# Minibinder substitutions against a LytR/AlgR family response regulator

The target is a LytR/AlgR family response regulator transcription factor from Bacteroidales, possibly a single domain of it.

Target sequence: KEEREEENVPAETGVSSPEEEAILDRISVKDGSRIHLIHLEELLYIQASGDYVALFTTDGQYIKDQTMKYFESHLPVNLFIRIHRSCIVNSEQIMRVELFGKESYQVRLKTGVCLRASLTGYKLLKERLSL

Starting 88-residue minibinder: GEEEEEKRQERLTNKIIDEVLERLAKEFPDIPEFQLEDIIAEMIEEMGIPGDPDYFEEEVEEVYDEVRYLLTEFPGFLEYFKYYILNN

Predicted structure:
Amino acid sequence: KEEREEENVPAETGVSSPEEEAILDRISVKDGSRIHLIHLEELLYIQASGDYVALFTTDGQYIKDQTMKYFESHLPVNLFIRIHRSCIVNSEQIMRVELFGKESYQVRLKTGVCLRASLTGYKLLKERLSL
Amino acid sequence: GEEEEEKRQERLTNKIIDEVLERLAKEFPDIPEFQLEDIIAEMIEEMGIPGDPDYFEEEVEEVYDEVRYLLTEFPGFLEYFKYYILNN
Repeated sequence: KEEREEENVPAETGVSSPEEEAILDRISVKDGSRIHLIHLEELLYIQASGDYVALFTTDGQYIKDQTMKYFESHLPVNLFIRIHRSCIVNSEQIMRVELFGKESYQVRLKTGVCLRASLTGYKLLKERLSL
Repeated sequence: GEEEEEKRQERLTNKIIDEVLERLAKEFPDIPEFQLEDIIAEMIEEMGIPGDPDYFEEEVEEVYDEVRYLLTEFPGFLEYFKYYILNN
């Protein structure tokens, strides 16, 4: 069901250039017959799960039929870092970045949750957090 | 639309990674799966693998063959890969 005519700007809305016009300040999720709005300060991390993503917030977990690439492109890059193909983390929720064993890195959140970072994800963490 | 196509491509790319990882982990049990996964994901990007459902098996074989080749023919590839990624 697409009545996307009222917009009538070039067809790039929600399509081609994801950075500027599409930066989200909140995320809508279906909650039964309701739509719940997640504000970014509530969002702790996003984790891929099969064909959907799980949004872990201060108030609980929500599911959305969307990709990690979508959120990577539509969330503020200064605040949200894709640390793994399956994980985006809110950088303000990071307590520390630690070496796990000899070969891998993980992010420990203020909540105590530990999230693994890929090697590329760790590179992004270094760049964004000035480590 | 284009959004649905991007969803299919990301999900298929993840399946390619999983399939290649399963095979390489059996063949190279001494390499931590995290390292294998990192290498596979990077090679998919470098090779420009589109995640086309019509060519899933071919894309799996291409990625598998390339990573296996690097692991078997270049002693020290793991250290080089780590250094290259971390230092750009």

Binder helix 1 runs along target Asp51, Asp65 to Lys69, and Arg85. Helix 2 faces target His84, Arg85, Glu103, Ser104 and Arg116 to Leu119, while helix 4 rests on Leu119, Thr120 and Tyr122. All structures and binding changes here are computed predictions, not observations. Each step alters the parent sequence, meaning the best design so far.

## Step 1: A41T

Binder Ala41, in helix 2, has no steady target contact. Under A41T, predicted affinity goes up, and the variant becomes the parent sequence. Thr41 only grazes target Arg85, while binder Phe34 replaces Gln35 against target Glu103. These small shifts do not clearly explain the gain.

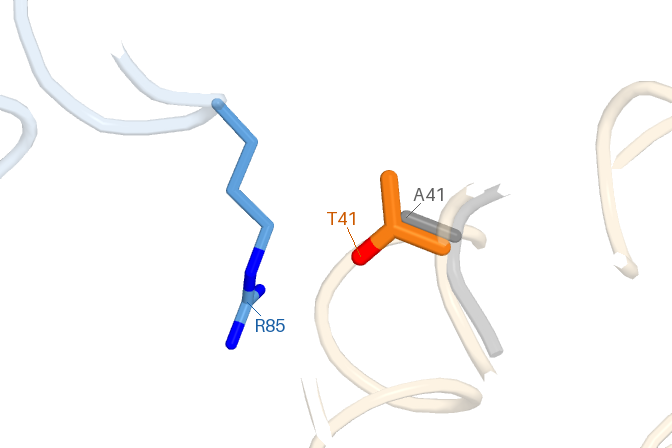
A41T beside target Arg85, with the old side chain gray, the new one orange and target residues blue. Throughout, dashed lines are the polar contacts of just the one model drawn; a bond that most other predictions lack is treated as absent in the text.

## Step 2: K7E/E10S/R11K

In helix 1, Lys7 pairs with target Asp65 and lies against Gln66 and Thr67. Glu10 hydrogen-bonds to the target's Met68 and Lys69 backbone, and Arg11 engages Asp51 and Asp65.

One would expect this variant to bind far more weakly than the parent sequence. Lys11 keeps arginine's contacts, but Glu7 retains only Thr67 and Ser10 loses the backbone bonds. Reversing a charge near Asp65 and shortening residue 10 probably both cost binding.

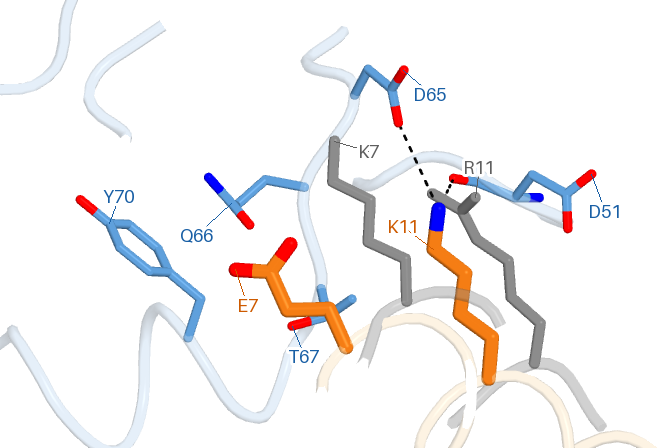
R11K and K7E with target Asp51, Asp65, Gln66, Thr67 and Tyr70.

## Step 3: K7F/E10D/D38R/I85M

Alongside Lys7 and Glu10, this step replaces binder Asp38, which lies against target Ser118 and Leu119, and binder Ile85, also on Leu119.

With these substitutions, the binder is predicted to bind much less tightly. It cannot be placed reliably, so its contacts are unknown. Disrupting several interface patches at once is a plausible cause.

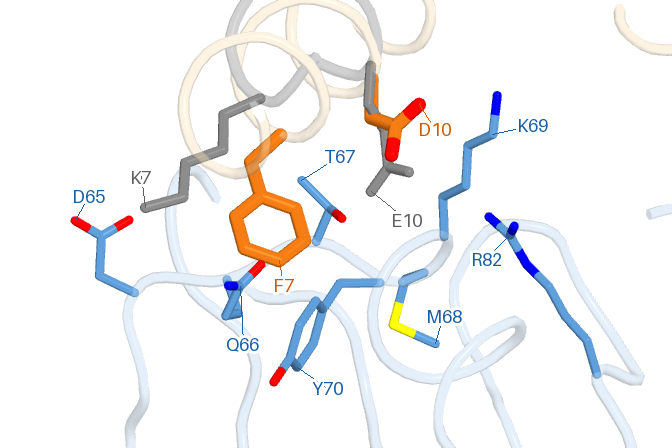
E10D and K7F overlaid on the earlier design's pose, near target Asp65 to Tyr70 and Arg82.

## Step 4: K7W

Binder Lys7 forms a salt bridge with target Asp65 and a hydrogen bond to its backbone. Built from the parent sequence, K7W is the weaker predicted binder. Tryptophan still covers Gln66 and Thr67 but loses both Asp65 interactions, and binder Glu3 releases Gln66. Bulk seems a poor replacement for positive charge here.

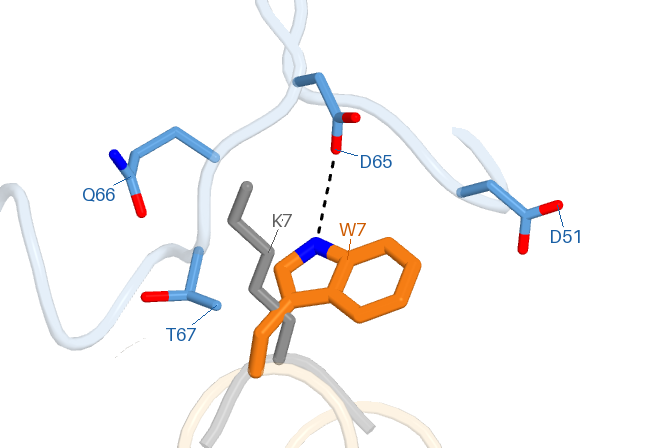
K7W with target Asp51, Asp65, Gln66 and Thr67.

## Step 5: D38S

Asp38, in helix 2, sits against target Ser118 and Leu119. What D38S does is sharply reduce predicted binding. Serine gains a hydrogen bond to the Leu119 backbone, but binder Phe34 shifts from target Glu103 and Ser104 to His84 and Ala117, and binder Lys82 leaves Leu119. The smaller, neutral side chain may let this region settle less favorably.

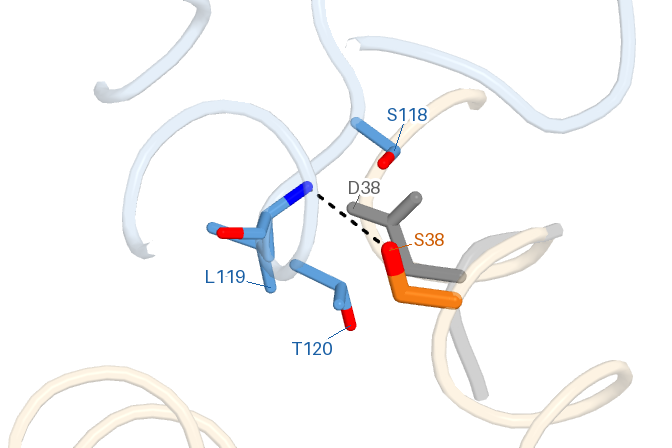
D38S with target Ser118, Leu119 and Thr120.

## Step 6: E19I/A25S/P32S

Binder Glu19 and Ala25 in helix 1, and Pro32 in the following loop, make no lasting target contact. Taken together, the substitutions are predicted to favor binding, and all carry forward.

The new residues also stay clear of the target. Elsewhere, binder Lys7, Gln35 and Ile85 settle against target Asp65, Glu103 and Thr120 respectively, while Phe34 leaves Glu103. The benefit is presumably indirect.

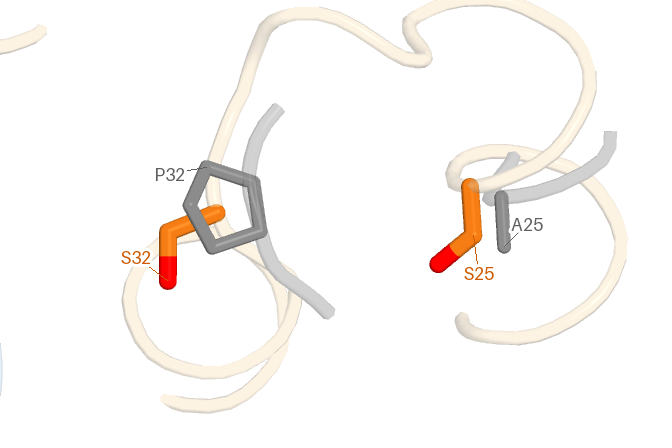
P32S and A25S, with no target residue close enough to draw.

## Step 7: N14D/D18A/L86F

Binder Asn14 hydrogen-bonds to target Arg85, and Asp18 forms a salt bridge with it. Leu86, in helix 4, contacts target Leu119 and Tyr122.

Under this combination, predicted affinity falls steeply. Asp14 pairs with Arg85, but the bridges from binder positions 18 and 37 disappear. Phe86 keeps leucine's partners. The disturbed network around Arg85 is the likelier cause, though phenylalanine may contribute.

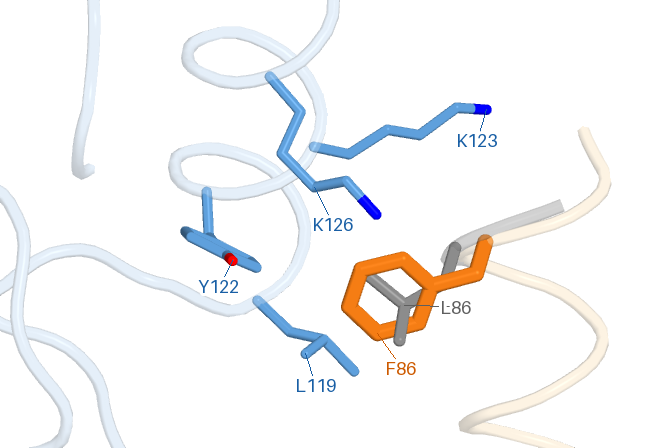
L86F with target Leu119, Tyr122, Lys123 and Lys126.

## Step 8: I17V/E42N/K82G

Binder Ile17 rests on target Arg85, and Glu42 brushes Thr120. Binder Lys82 pairs with target Glu103 and lies against Leu119.

One would expect this variant to bind more weakly than the parent sequence. Val17 keeps its contact and Asn42 hydrogen-bonds to Thr120, but Gly82 loses the salt bridge and hardly reaches Leu119. Glycine may also destabilize helix 4.

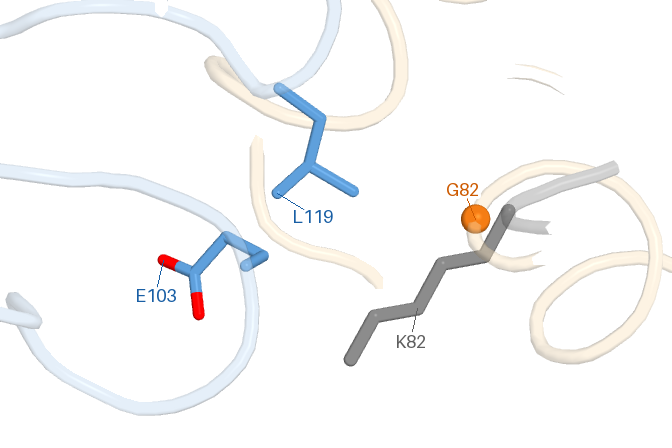
K82G with target Glu103 and Leu119.

## Step 9: E6K/F34K/Q35T/E37M

Binder Glu6 skims target Thr67. In helix 2, Phe34 covers target Ser104 and Arg116, Gln35 meets Glu103, and Glu37 bonds to His84 and Arg85.

With these substitutions, the binder is expected to bind far less tightly. No dependable pose emerges. Adding a lysine near Arg116 while removing an acid beside Arg85 plausibly mismatches this basic patch.

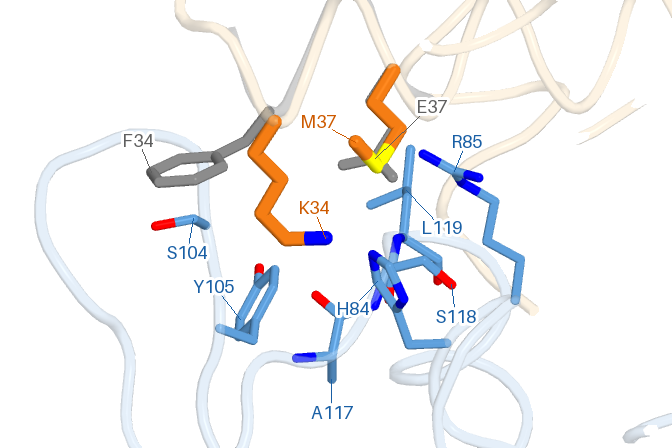
F34K and E37M overlaid on the earlier design's pose, near target His84, Arg85, Ser104, Tyr105 and Ala117 to Leu119.

## Step 10: E3R/E6K/F34Y

Binder Glu3 hydrogen-bonds to target Gln66, Glu6 lightly touches Thr67, and Phe34 lies on Ser104 and Arg116.

Against the parent sequence, this variant is the weaker predicted binder. Arg3 trades Gln66 for target Glu20, Lys6 holds no contact, and Tyr34 keeps phenylalanine's partners. The charge reversals in helix 1 seem the more probable cause.

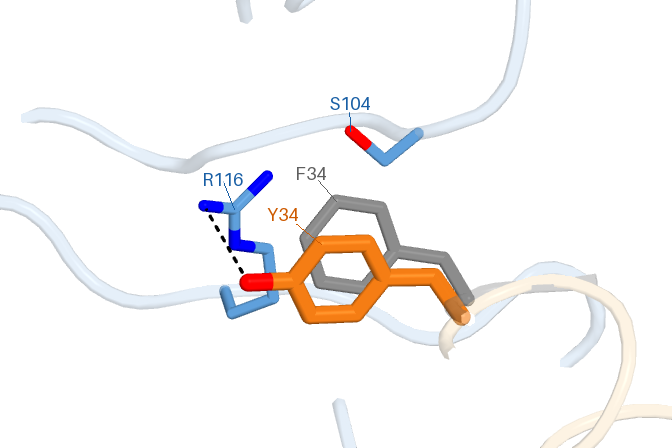
F34Y with target Ser104 and Arg116.

## Step 11: F34Y/I39V/D52L/V60I

Of these binder residues, only Phe34 holds the target, at Ser104 and Arg116. Ile39 is in helix 2, Asp52 in a loop and Val60 in helix 3.

This set boosts predicted binding and enters the parent sequence. Tyr34 keeps its packing and adds a hydrogen bond from its backbone to Arg116, while binder Gln35 bonds to target Glu103. The other new residues remain off the interface. Tyr34 also appears in step 10, so credit belongs to the combination.

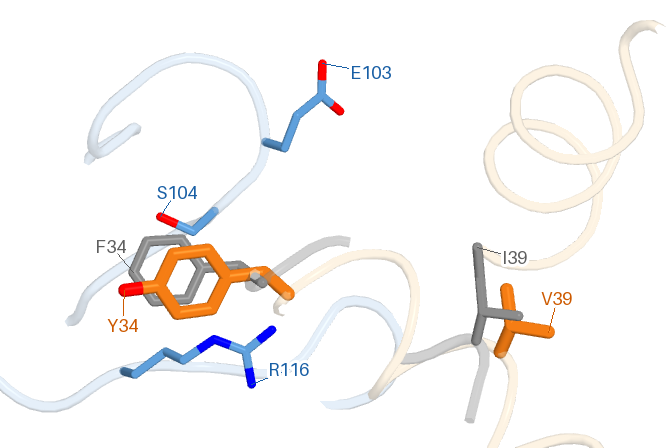
F34Y and I39V with target Glu103, Ser104 and Arg116.

## Step 12: E6R/Y34L/E37S/L86F

Binder Glu6 grazes target Thr67, Tyr34 covers Ser104 and Arg116, and Leu86 meets Leu119 and Tyr122. Glu37 now bridges both Arg85 and Arg116 and bonds to His84.

Taken as a group, the substitutions are predicted to strongly disfavor binding. Ser37 loses all those polar bonds, Leu34 leaves Ser104, and Arg6 finds no partner. Phe86 additionally reaches target Lys123. Losing the acid between the target's arginines probably matters most.

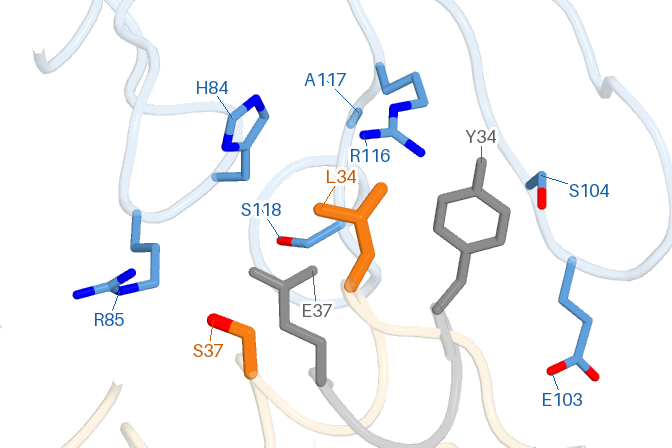
Y34L and E37S with target His84, Arg85, Glu103, Ser104 and Arg116 to Ser118.

## Step 13: N14Y/Q35E/P50K/L52E

Binder Asn14 and Gln35 hydrogen-bond to target Arg85 and Glu103 respectively. Loop residues Pro50 and Leu52 have no regular target partner.

Under these substitutions, predicted affinity goes down. Tyr14 bonds to target Arg82 and the Arg85 backbone, and the loop stays uninvolved. Glu35 replaces a hydrogen bond with a negative charge beside Glu103, suggesting repulsion.

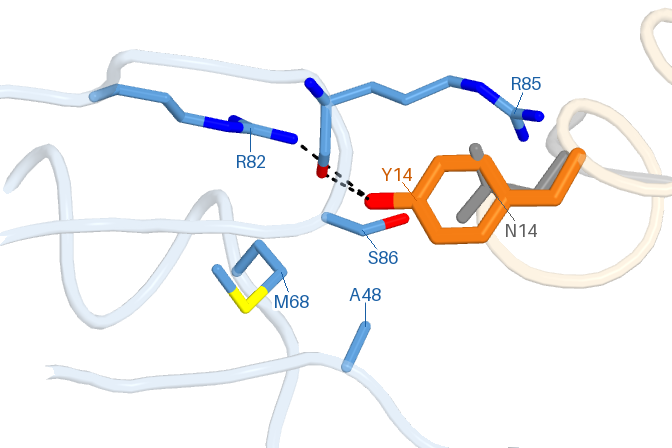
N14Y with target Ala48, Met68, Arg82, Arg85 and Ser86.

## Step 14: S25A/S32P/Y34A/K82F

Binder Ser25 is off the interface, while Ser32 now touches target Glu103. Tyr34 engages Ser104 and Arg116, and Lys82 lies on Leu119.

One would expect weaker binding than with the parent sequence. Phe82 keeps Leu119, but Ala34 scarcely reaches Arg116, Pro32 leaves Glu103, and Gln35 loses its bond there. Removing the aromatic ring at position 34 probably leaves this surface poorly covered.

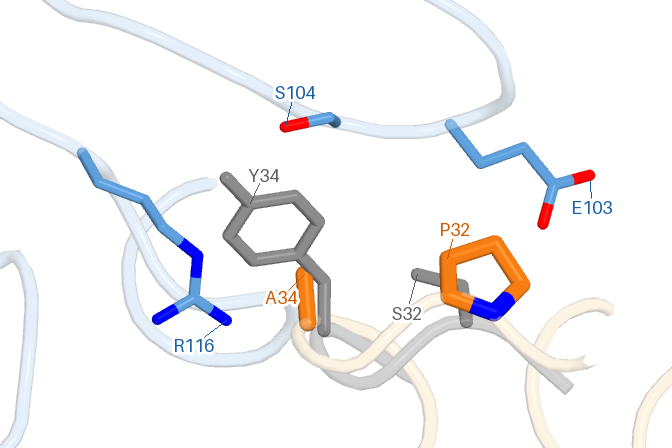
Y34A and S32P with target Glu103, Ser104 and Arg116.

## Step 15: E58S

Binder Glu58, in helix 3, makes no steady target contact. With E58S, the binder is predicted to bind about as tightly, and the parent sequence stays unchanged. Serine makes no contact either, which fits a tolerant position outside the interface.

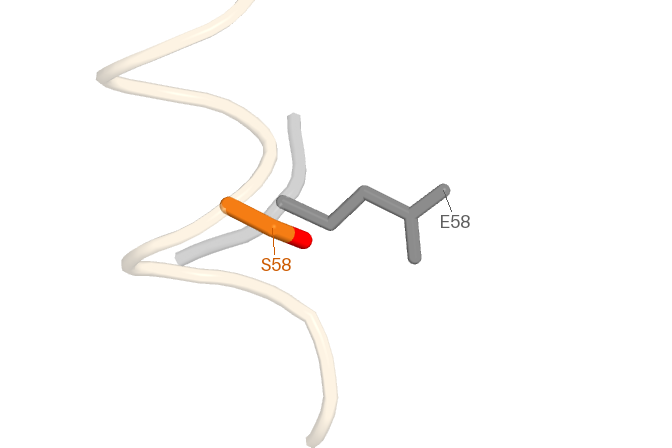
E58S, with no target residue near enough to show.

## Step 16: R11K/E37Y/D38Y/T41D

Binder Arg11 pairs with target Asp51 and Asp65. Glu37 holds His84, Arg85 and Arg116, Asp38 now bridges Arg116 and bonds to the Leu119 backbone, and Thr41 brushes Arg85.

Built from the parent sequence, this variant is by far the weaker predicted binder. Its position on the target is too uncertain to read contacts. Bulky tyrosines replacing the acids probably remove salt bridges and crowd the interface.

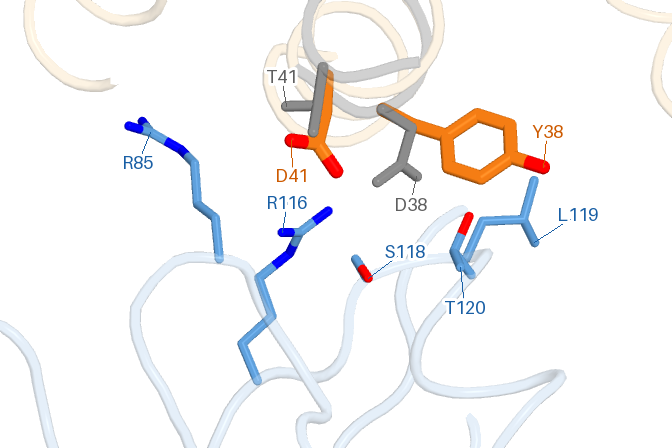
D38Y and T41D overlaid on the earlier design's pose, near target Arg85, Arg116 and Ser118 to Thr120.

## Step 17: E6D/K7V/D18S/S32G

Binder Glu6 skims target Thr67, Lys7 pairs with Asp65, Asp18 pairs with Arg85, and Ser32 touches Glu103.

This combination greatly reduces predicted binding. Asp6 behaves like glutamate, but Val7 and Ser18 lose their salt bridges and Gly32 leaves Glu103. The missing charge pairs along helix 1 are the likely cause.

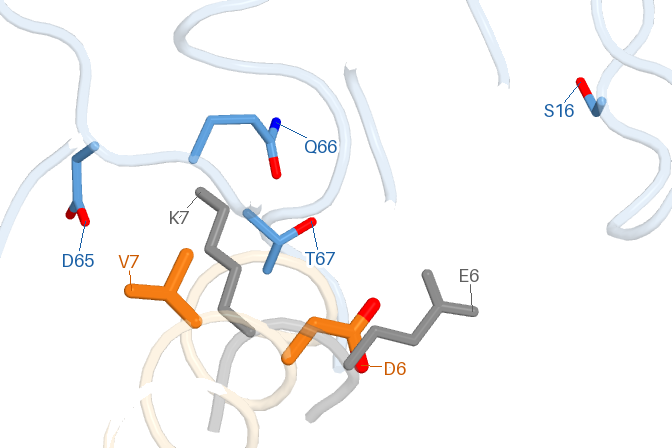
K7V and E6D with target Ser16, Asp65, Gln66 and Thr67.

## Step 18: D30E

Binder Asp30 sits in a loop without a lasting target contact. Taken on its own, D30E is predicted to be roughly binding-neutral, and it is not carried forward. Glu30 keeps the charge and stays off the target, which probably explains the tolerance.

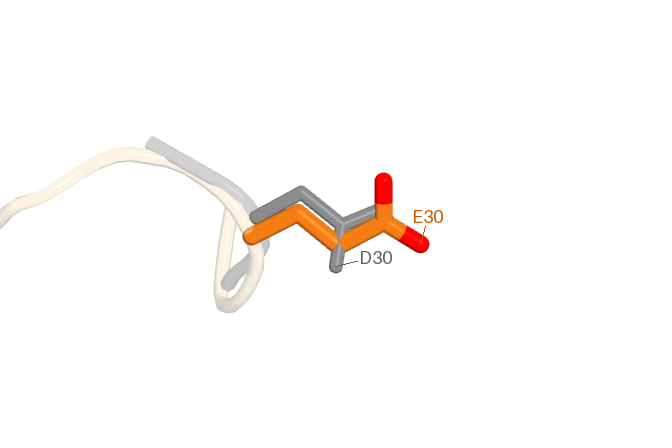
D30E, with no target residue within drawing range.

## What the predictions favor

The best design comes from step 11 and carries E19I/A25S/P32S/F34Y/I39V/A41T/D52L/V60I. It has a confidently modelled interface and much stronger predicted binding than the start.

Final sequence: GEEEEEKRQERLTNKIIDIVLERLSKEFPDISEYQLEDVITEMIEEMGIPGLPDYFEEEIEEVYDEVRYLLTEFPGFLEYFKYYILNN

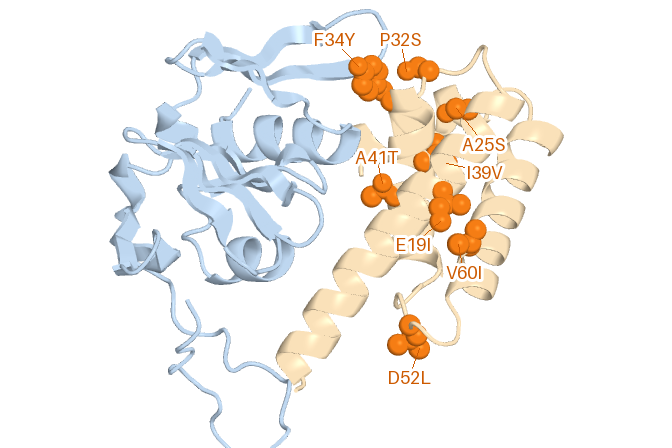
The final complex, with the target pale blue, the binder pale orange and side chains that differ from the start as orange spheres.

The predictions favor matching the target's charges patch by patch. Binder helix 1 needs positive side chains at 7 and 11 for target Asp65 and Asp51, and a glutamate at 10 to reach the Met68 and Lys69 backbone. Acids at binder positions 18, 37 and 38 suit target Arg85 and Arg116, supported by Asn14 and Ile17 on Arg85.

An aromatic residue at binder position 34 suits target Ser104 and Arg116, and a neutral hydrogen-bonding side chain at 35 suits Glu103. In helix 4, Phe81, Ile85, Leu86 and the long Lys82 side chain cover target Leu119, with Leu86 also reaching Tyr122.

The models argue against removing the charge at binder position 7 or replacing Asp38 with serine, both tested alone. Combined substitutions also caution against losing the acids at 18 and 37, shrinking residue 34, placing an acid beside target Glu103, or putting glycine in helix 4. Every predicted gain keeps the charged interface residues and includes changes at the edge of the interface or outside it.